Designing a minibinder against an archaeal Brix domain protein

The binder covered a surface formed by a helix, a neighbouring strand and nearby loops, including the start of the target chain. Nonpolar side chains lay there among charged and polar ones. The target was a probable Brix domain-containing ribosomal biogenesis protein from a Desulfurococcaceae archaeon. All structures and changes in binding described here came from computation, not experiment.

Target sequence: MSSLLITTSREPSRRTRSFVNDLVRVVPNSIKFNRGKATYEDLAAITKHYSSHGVLMVLEKKGNPSALTYLVPGDTTNLVRKYLMLMSSLKLLREIRGHQIPYNVKKLVLNFSRVPQGFPQRVCEVLIEIFRPALIHESTEPTEAIELEVTGNENIASIAFYCSSTGRACGPAFNITKILCYSTLNNNQESI

Starting binder, 63 residues: MKISELAKLLEEIQNLDPNASKLEELEIEFVEEVSKEMKKANPSEKFGLRVLFLSYKLHEEER

The binder met the target with its first and third helices. From the first, I3 and A7 lay against target F112, and E11 paired with target K107. The third laid F47, V51, L52, L54 and L58 across the surface, with R50 and E62 forming salt bridges. Each mutant was made from the running best and compared with it, beginning with this design.

The first mutant combined F47W and L54Q. Binder F47 had rested against target F112, V115, Q121, C124 and E125, and binder L54 against E125 and I128. The pair was predicted to impair binding. W47 kept the same neighbours and added a hydrogen bond to E125. Q54 still touched I128 but traded its packing on E125 for a backbone hydrogen bond, perhaps a poor exchange for leucine's nonpolar surface.

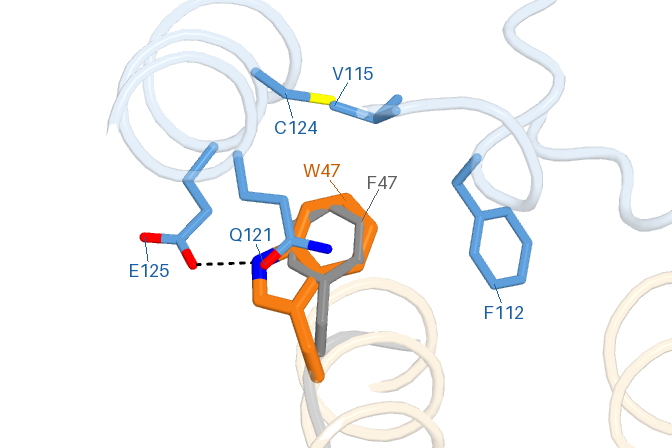
F47W beside target F112, V115, Q121, C124 and E125, with the old side chain gray, the new one orange and target residues blue. The close-ups each come from a single predicted structure, whose polar contacts are dashed; a bond that most other predictions lack is treated as absent in the text.

F47W, in the site beside target F112 and C124, was next paired with Y56F, at a position with no stable target contact. This mutant was predicted to bind worse. W47 again bonded to E125, and F56 made no lasting contact, so the interface did not explain the decline.

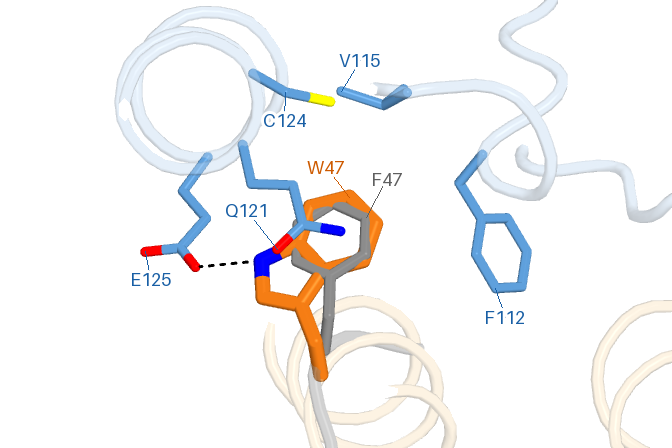
F47W among target F112, V115, Q121, C124 and E125.

S44K and L54Q changed a serine that grazed target Q117 and the leucine on target E125 and I128. Together they were expected to hurt greatly. No reliable binding arrangement emerged, and the two effects could not be separated.

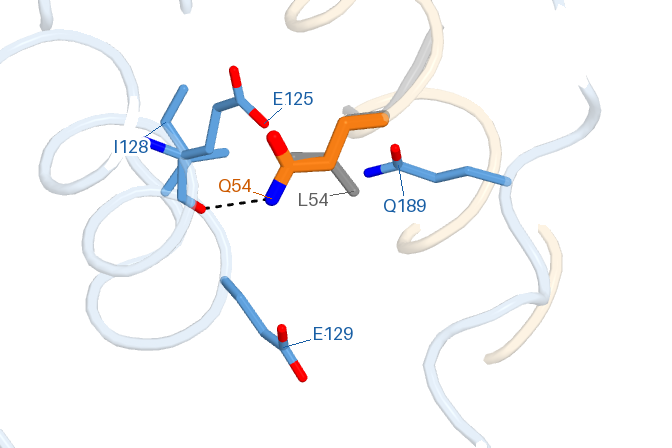
L54Q with target E125, I128, E129 and Q189.

L58A shortened a third-helix leucine that lay across target I128, E129 and R132. Binding was predicted to be far worse, and the binder could not be placed with confidence. Alanine probably could not reach I128 or the nonpolar stems of the charged residues.

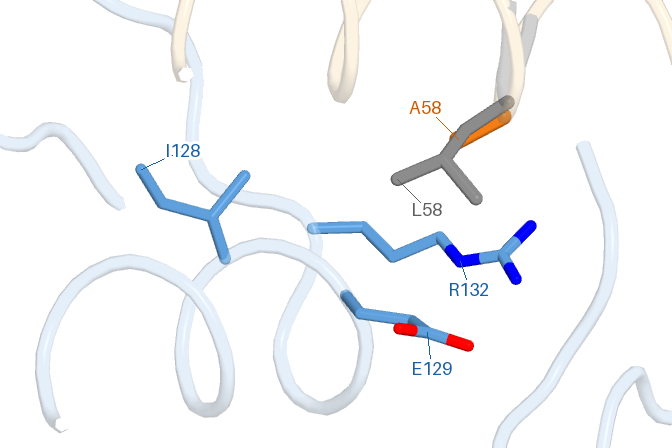
L58A with target I128, E129 and R132.

L54A made the same cut one turn earlier, over target E125 and I128. It was expected to hurt, though less severely. The placement was again uncertain, suggesting that both leucines helped seat the binder on the target helix.

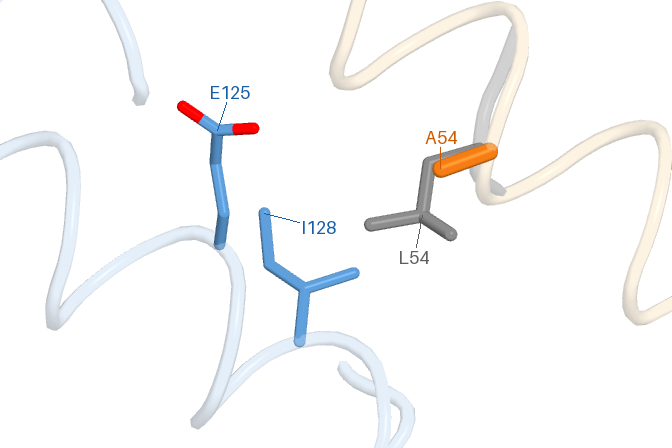
L54A with target E125 and I128.

E11Q, at the salt bridge to target K107, was then combined with F47W, beside target F112 and C124. This mutant was predicted to bind better and became the running best. Q11 replaced the salt bridge with a hydrogen bond to the backbone of target L135, W47 bonded to E125, and binder V51 lost contact with L135. Glutamine can donate a hydrogen bond where glutamate cannot, which may suit the strand. Neither mutation was tried alone, and both were carried forward.

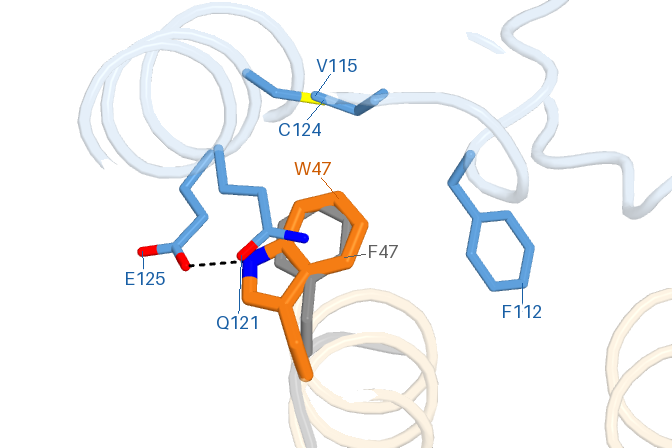
F47W surrounded by target F112, V115, Q121, C124 and E125.

Q11M and E62M put methionines at two polar positions. Binder Q11 had bonded to target L135, while E62 had touched target M1, hydrogen-bonded to S2 and paired with R132. The mutations were predicted to impair binding severely. No dependable complex was modelled, plausibly because methionine could replace neither residue's polar bonds.

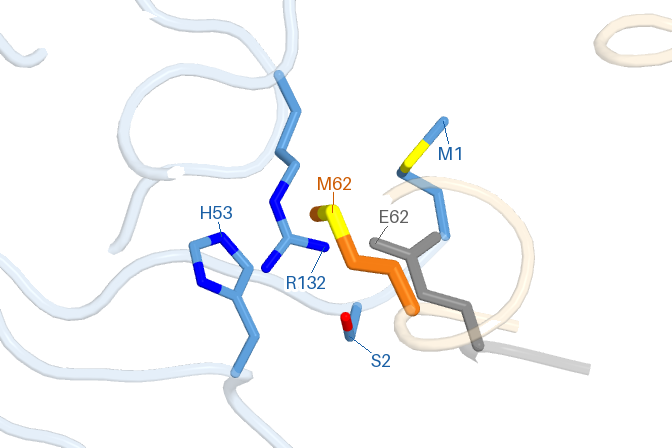
E62M with target M1, S2, H53 and R132, the mutant laid onto the earlier design's pose.

V51M and E62R altered the valine on target F112 and I128 and the glutamate by target S2 and R132. The mutant was predicted to bind much worse, and its position was uncertain. Methionine may have crowded the valine's site, or arginine may have been repelled by R132.

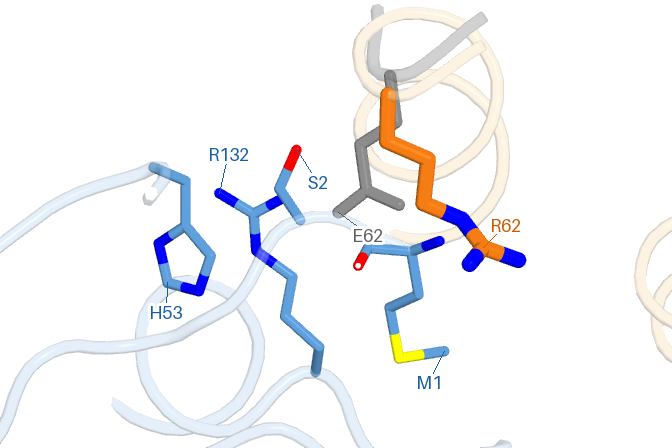
E62R near target M1, S2, H53 and R132.

Q11V and L58R replaced the glutamine bonded to target L135 and the leucine on I128, E129 and R132. They were expected to hurt badly. V11 only brushed target A134 and L135, while R58 left I128 and brought its positive charge close to R132. Binder V51 and L54 also came off I128, and L54 off E125. Repulsion and lost packing were likely causes, though the missing hydrogen bond may have contributed.

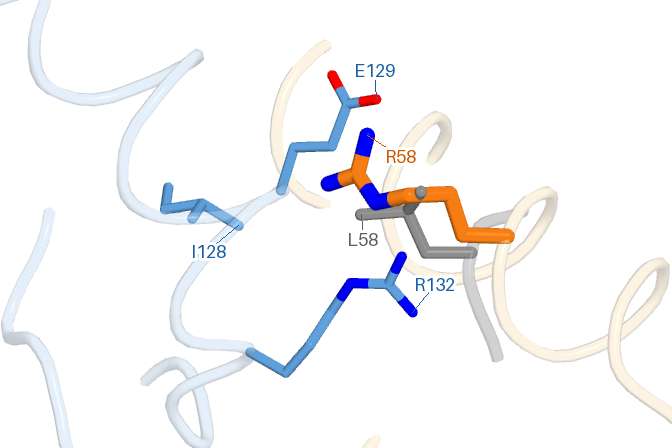
L58R with target I128, E129 and R132.

V51R changed only the valine resting on target F112 and I128. It was predicted to impair binding greatly. The binder adopted a different position, with R51 making no stable contact. A long, charged side chain probably could not fit between those nonpolar residues.

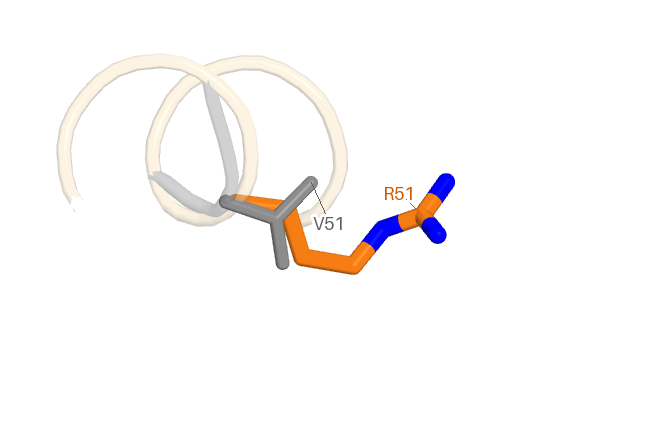
V51R, with the old binder laid onto the new pose and no target residue close enough to draw.

E29K reversed a charge on the binder's second helix, where the glutamate had no lasting target contact. This mutant was predicted to bind far better and became the running best. K29 made no lasting contact either, so the gain had no direct explanation. Lysine may have eased repulsion among the binder's nearby glutamates. In the new model, binder Q11 also hydrogen-bonded to target K107.

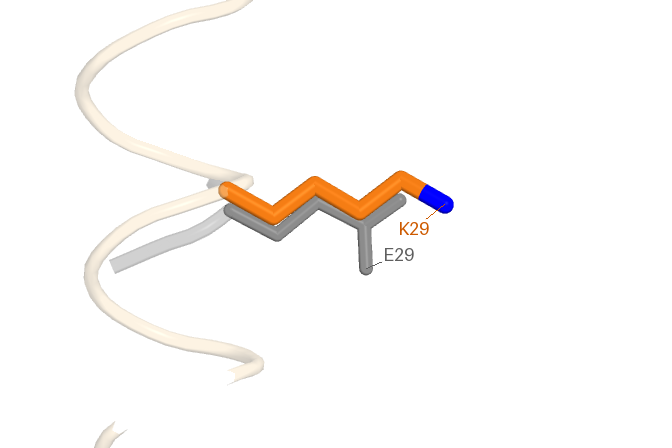
E29K, with no target residue close enough to draw.

S44K was then tried alone, at a third-helix serine that now had no regular target partner. It was predicted to leave binding about the same and was not kept. K44 just grazed target S113, and binder V51 regained L135. This suggested that L54Q had been the main liability in their earlier pairing, although the background had since changed.

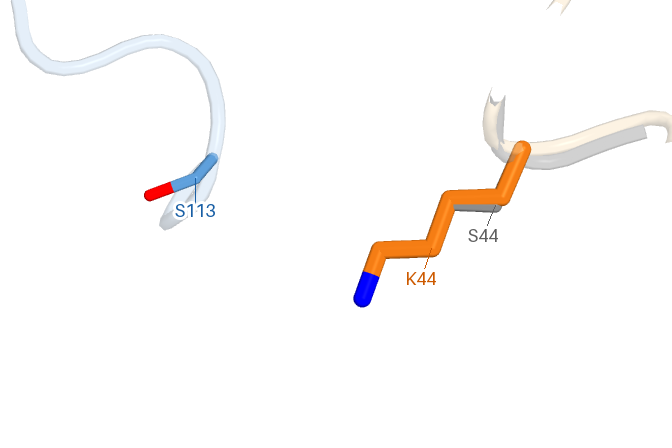
S44K near target S113.

I3V and L54Q changed the isoleucine on target F112 and H137 and the leucine on E125 and I128. The combination was expected to hurt. V3 kept its partners, and Q54 again exchanged packing on E125 for a backbone bond. Binder V51 gained L135, while Q11 lost K107. L54Q was never isolated, but its recurring setbacks agreed with L54A in suggesting a need for nonpolar bulk.

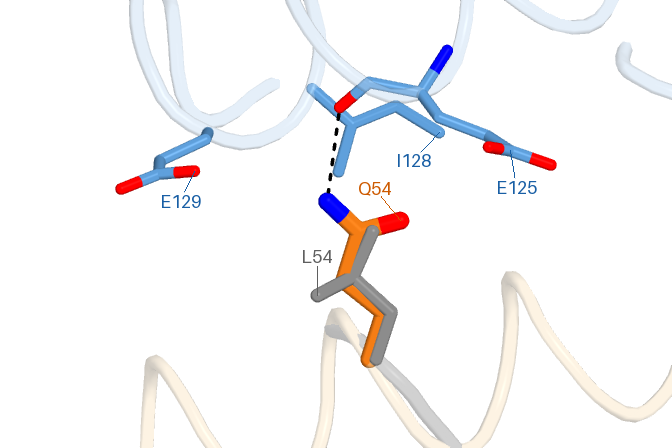
L54Q with target E125, I128 and E129.

W47E and E62W replaced the tryptophan in the site around target F112 and C124 and the glutamate bonded to S2 and R132. Binding was predicted to be much worse, with no trustworthy placement. E47 would have brought an acid near target E125, and W62 could not form a salt bridge, so either may have been responsible.

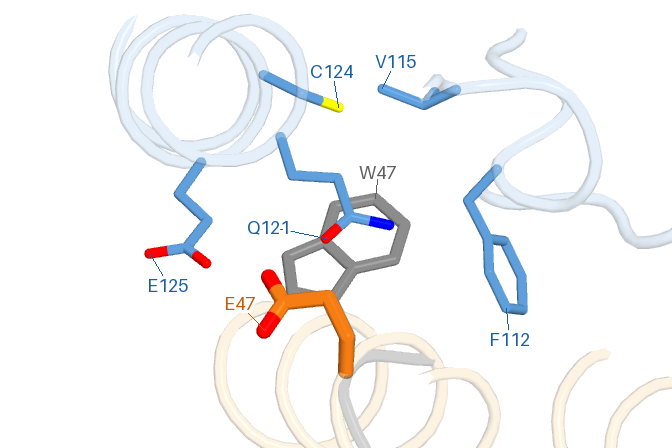
W47E with target F112, V115, Q121, C124 and E125, the mutant laid onto the earlier design's pose.

Q11M and W47D changed the glutamine bonded to target K107 and L135 and the tryptophan packed beside F112 and C124. They were predicted to impair binding sharply, and the docking was unreliable. Aspartate probably left the nonpolar site unfilled, but the loss of glutamine's bonds could also have mattered.

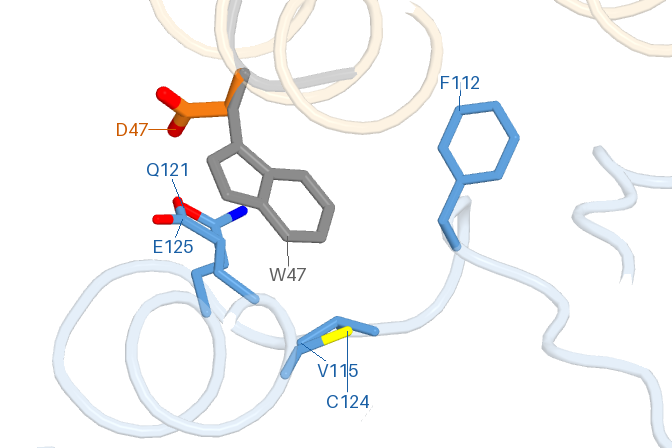
W47D with target F112, V115, Q121, C124 and E125, the mutant laid onto the earlier design's pose.

R50Q replaced the arginine that formed a salt bridge with target E125. It was expected to make little difference, and R50 stayed. Q50 had no stable contact, so the bridge appeared dispensable, as charge pairs exposed to water often are.

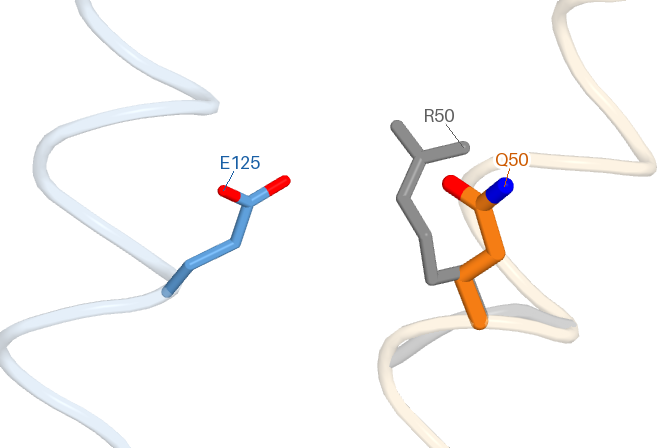
R50Q beside target E125.

W47H put a smaller ring where tryptophan had touched target F112, V115, Q121, C124 and E125. The mutant was predicted to bind far worse. H47 hydrogen-bonded to Q121 and still touched E125, but no longer reached F112, V115 or C124. Elsewhere, binder R50 and V51 gained packing and Q11 lost its bond to K107. The new polar bonds apparently could not make up for the lost nonpolar contact.

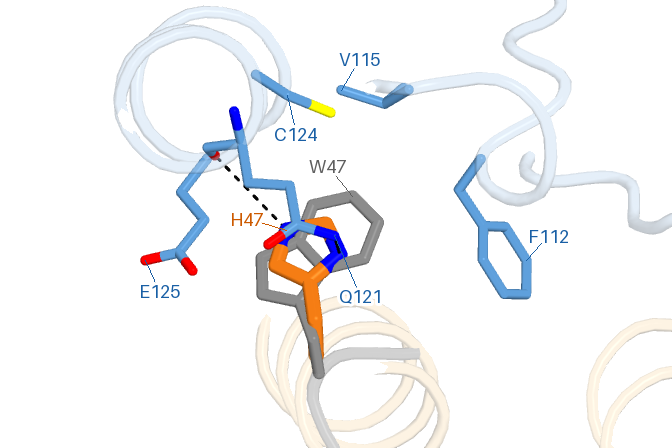
W47H with target F112, V115, Q121, C124 and E125.

D17S and G48S changed a loop aspartate with no stable target contact and a third-helix glycine that grazed target F112. The pair was predicted to improve binding and became the running best. S17 remained without a partner, while S48 settled against F112. Serine may have filled a small gap or steadied the helix, but the share of D17S was unknown.

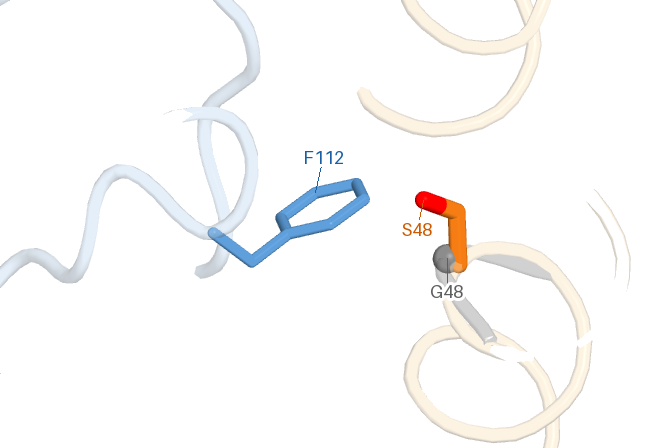
G48S beside target F112.

The best design overall carried E11Q, D17S, E29K, F47W and G48S. It was predicted to bind far better than the start, with a confidently modelled interface.

Final sequence: MKISELAKLLQEIQNLSPNASKLEELEIKFVEEVSKEMKKANPSEKWSLRVLFLSYKLHEEER

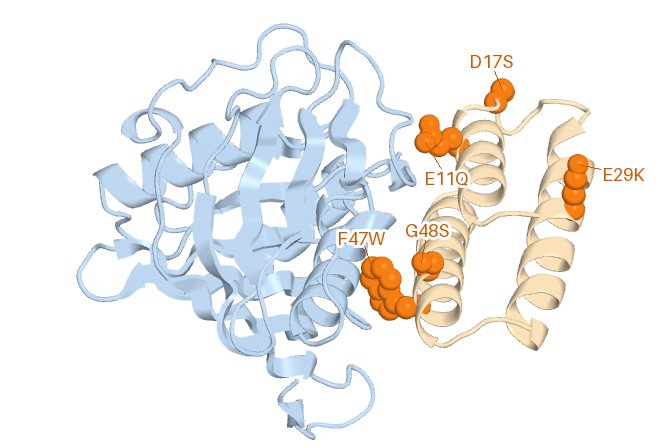
The whole final complex, with the target pale blue, the binder pale orange and side chains that differ from the start as orange spheres.

The predictions favored a binder that covered target F112 and I128 with nonpolar side chains. That meant a large aromatic ring at binder position 47, a compact valine at 51 and leucines at 54 and 58. Binder I3, A7, S48 and L52 completed the cover of F112. At the edges, the best design had glutamine at 11 for target K107 and L135 and glutamate at 62 for S2 and R132, although neither was tested alone. Positions 44 and 50 tolerated the changes tried, and lysine at 29 was favored without any direct contact. The predictions argued against smaller polar residues at 47, charge at 51, shortening either leucine at 54 or 58 and, less certainly, positive charge near target R132.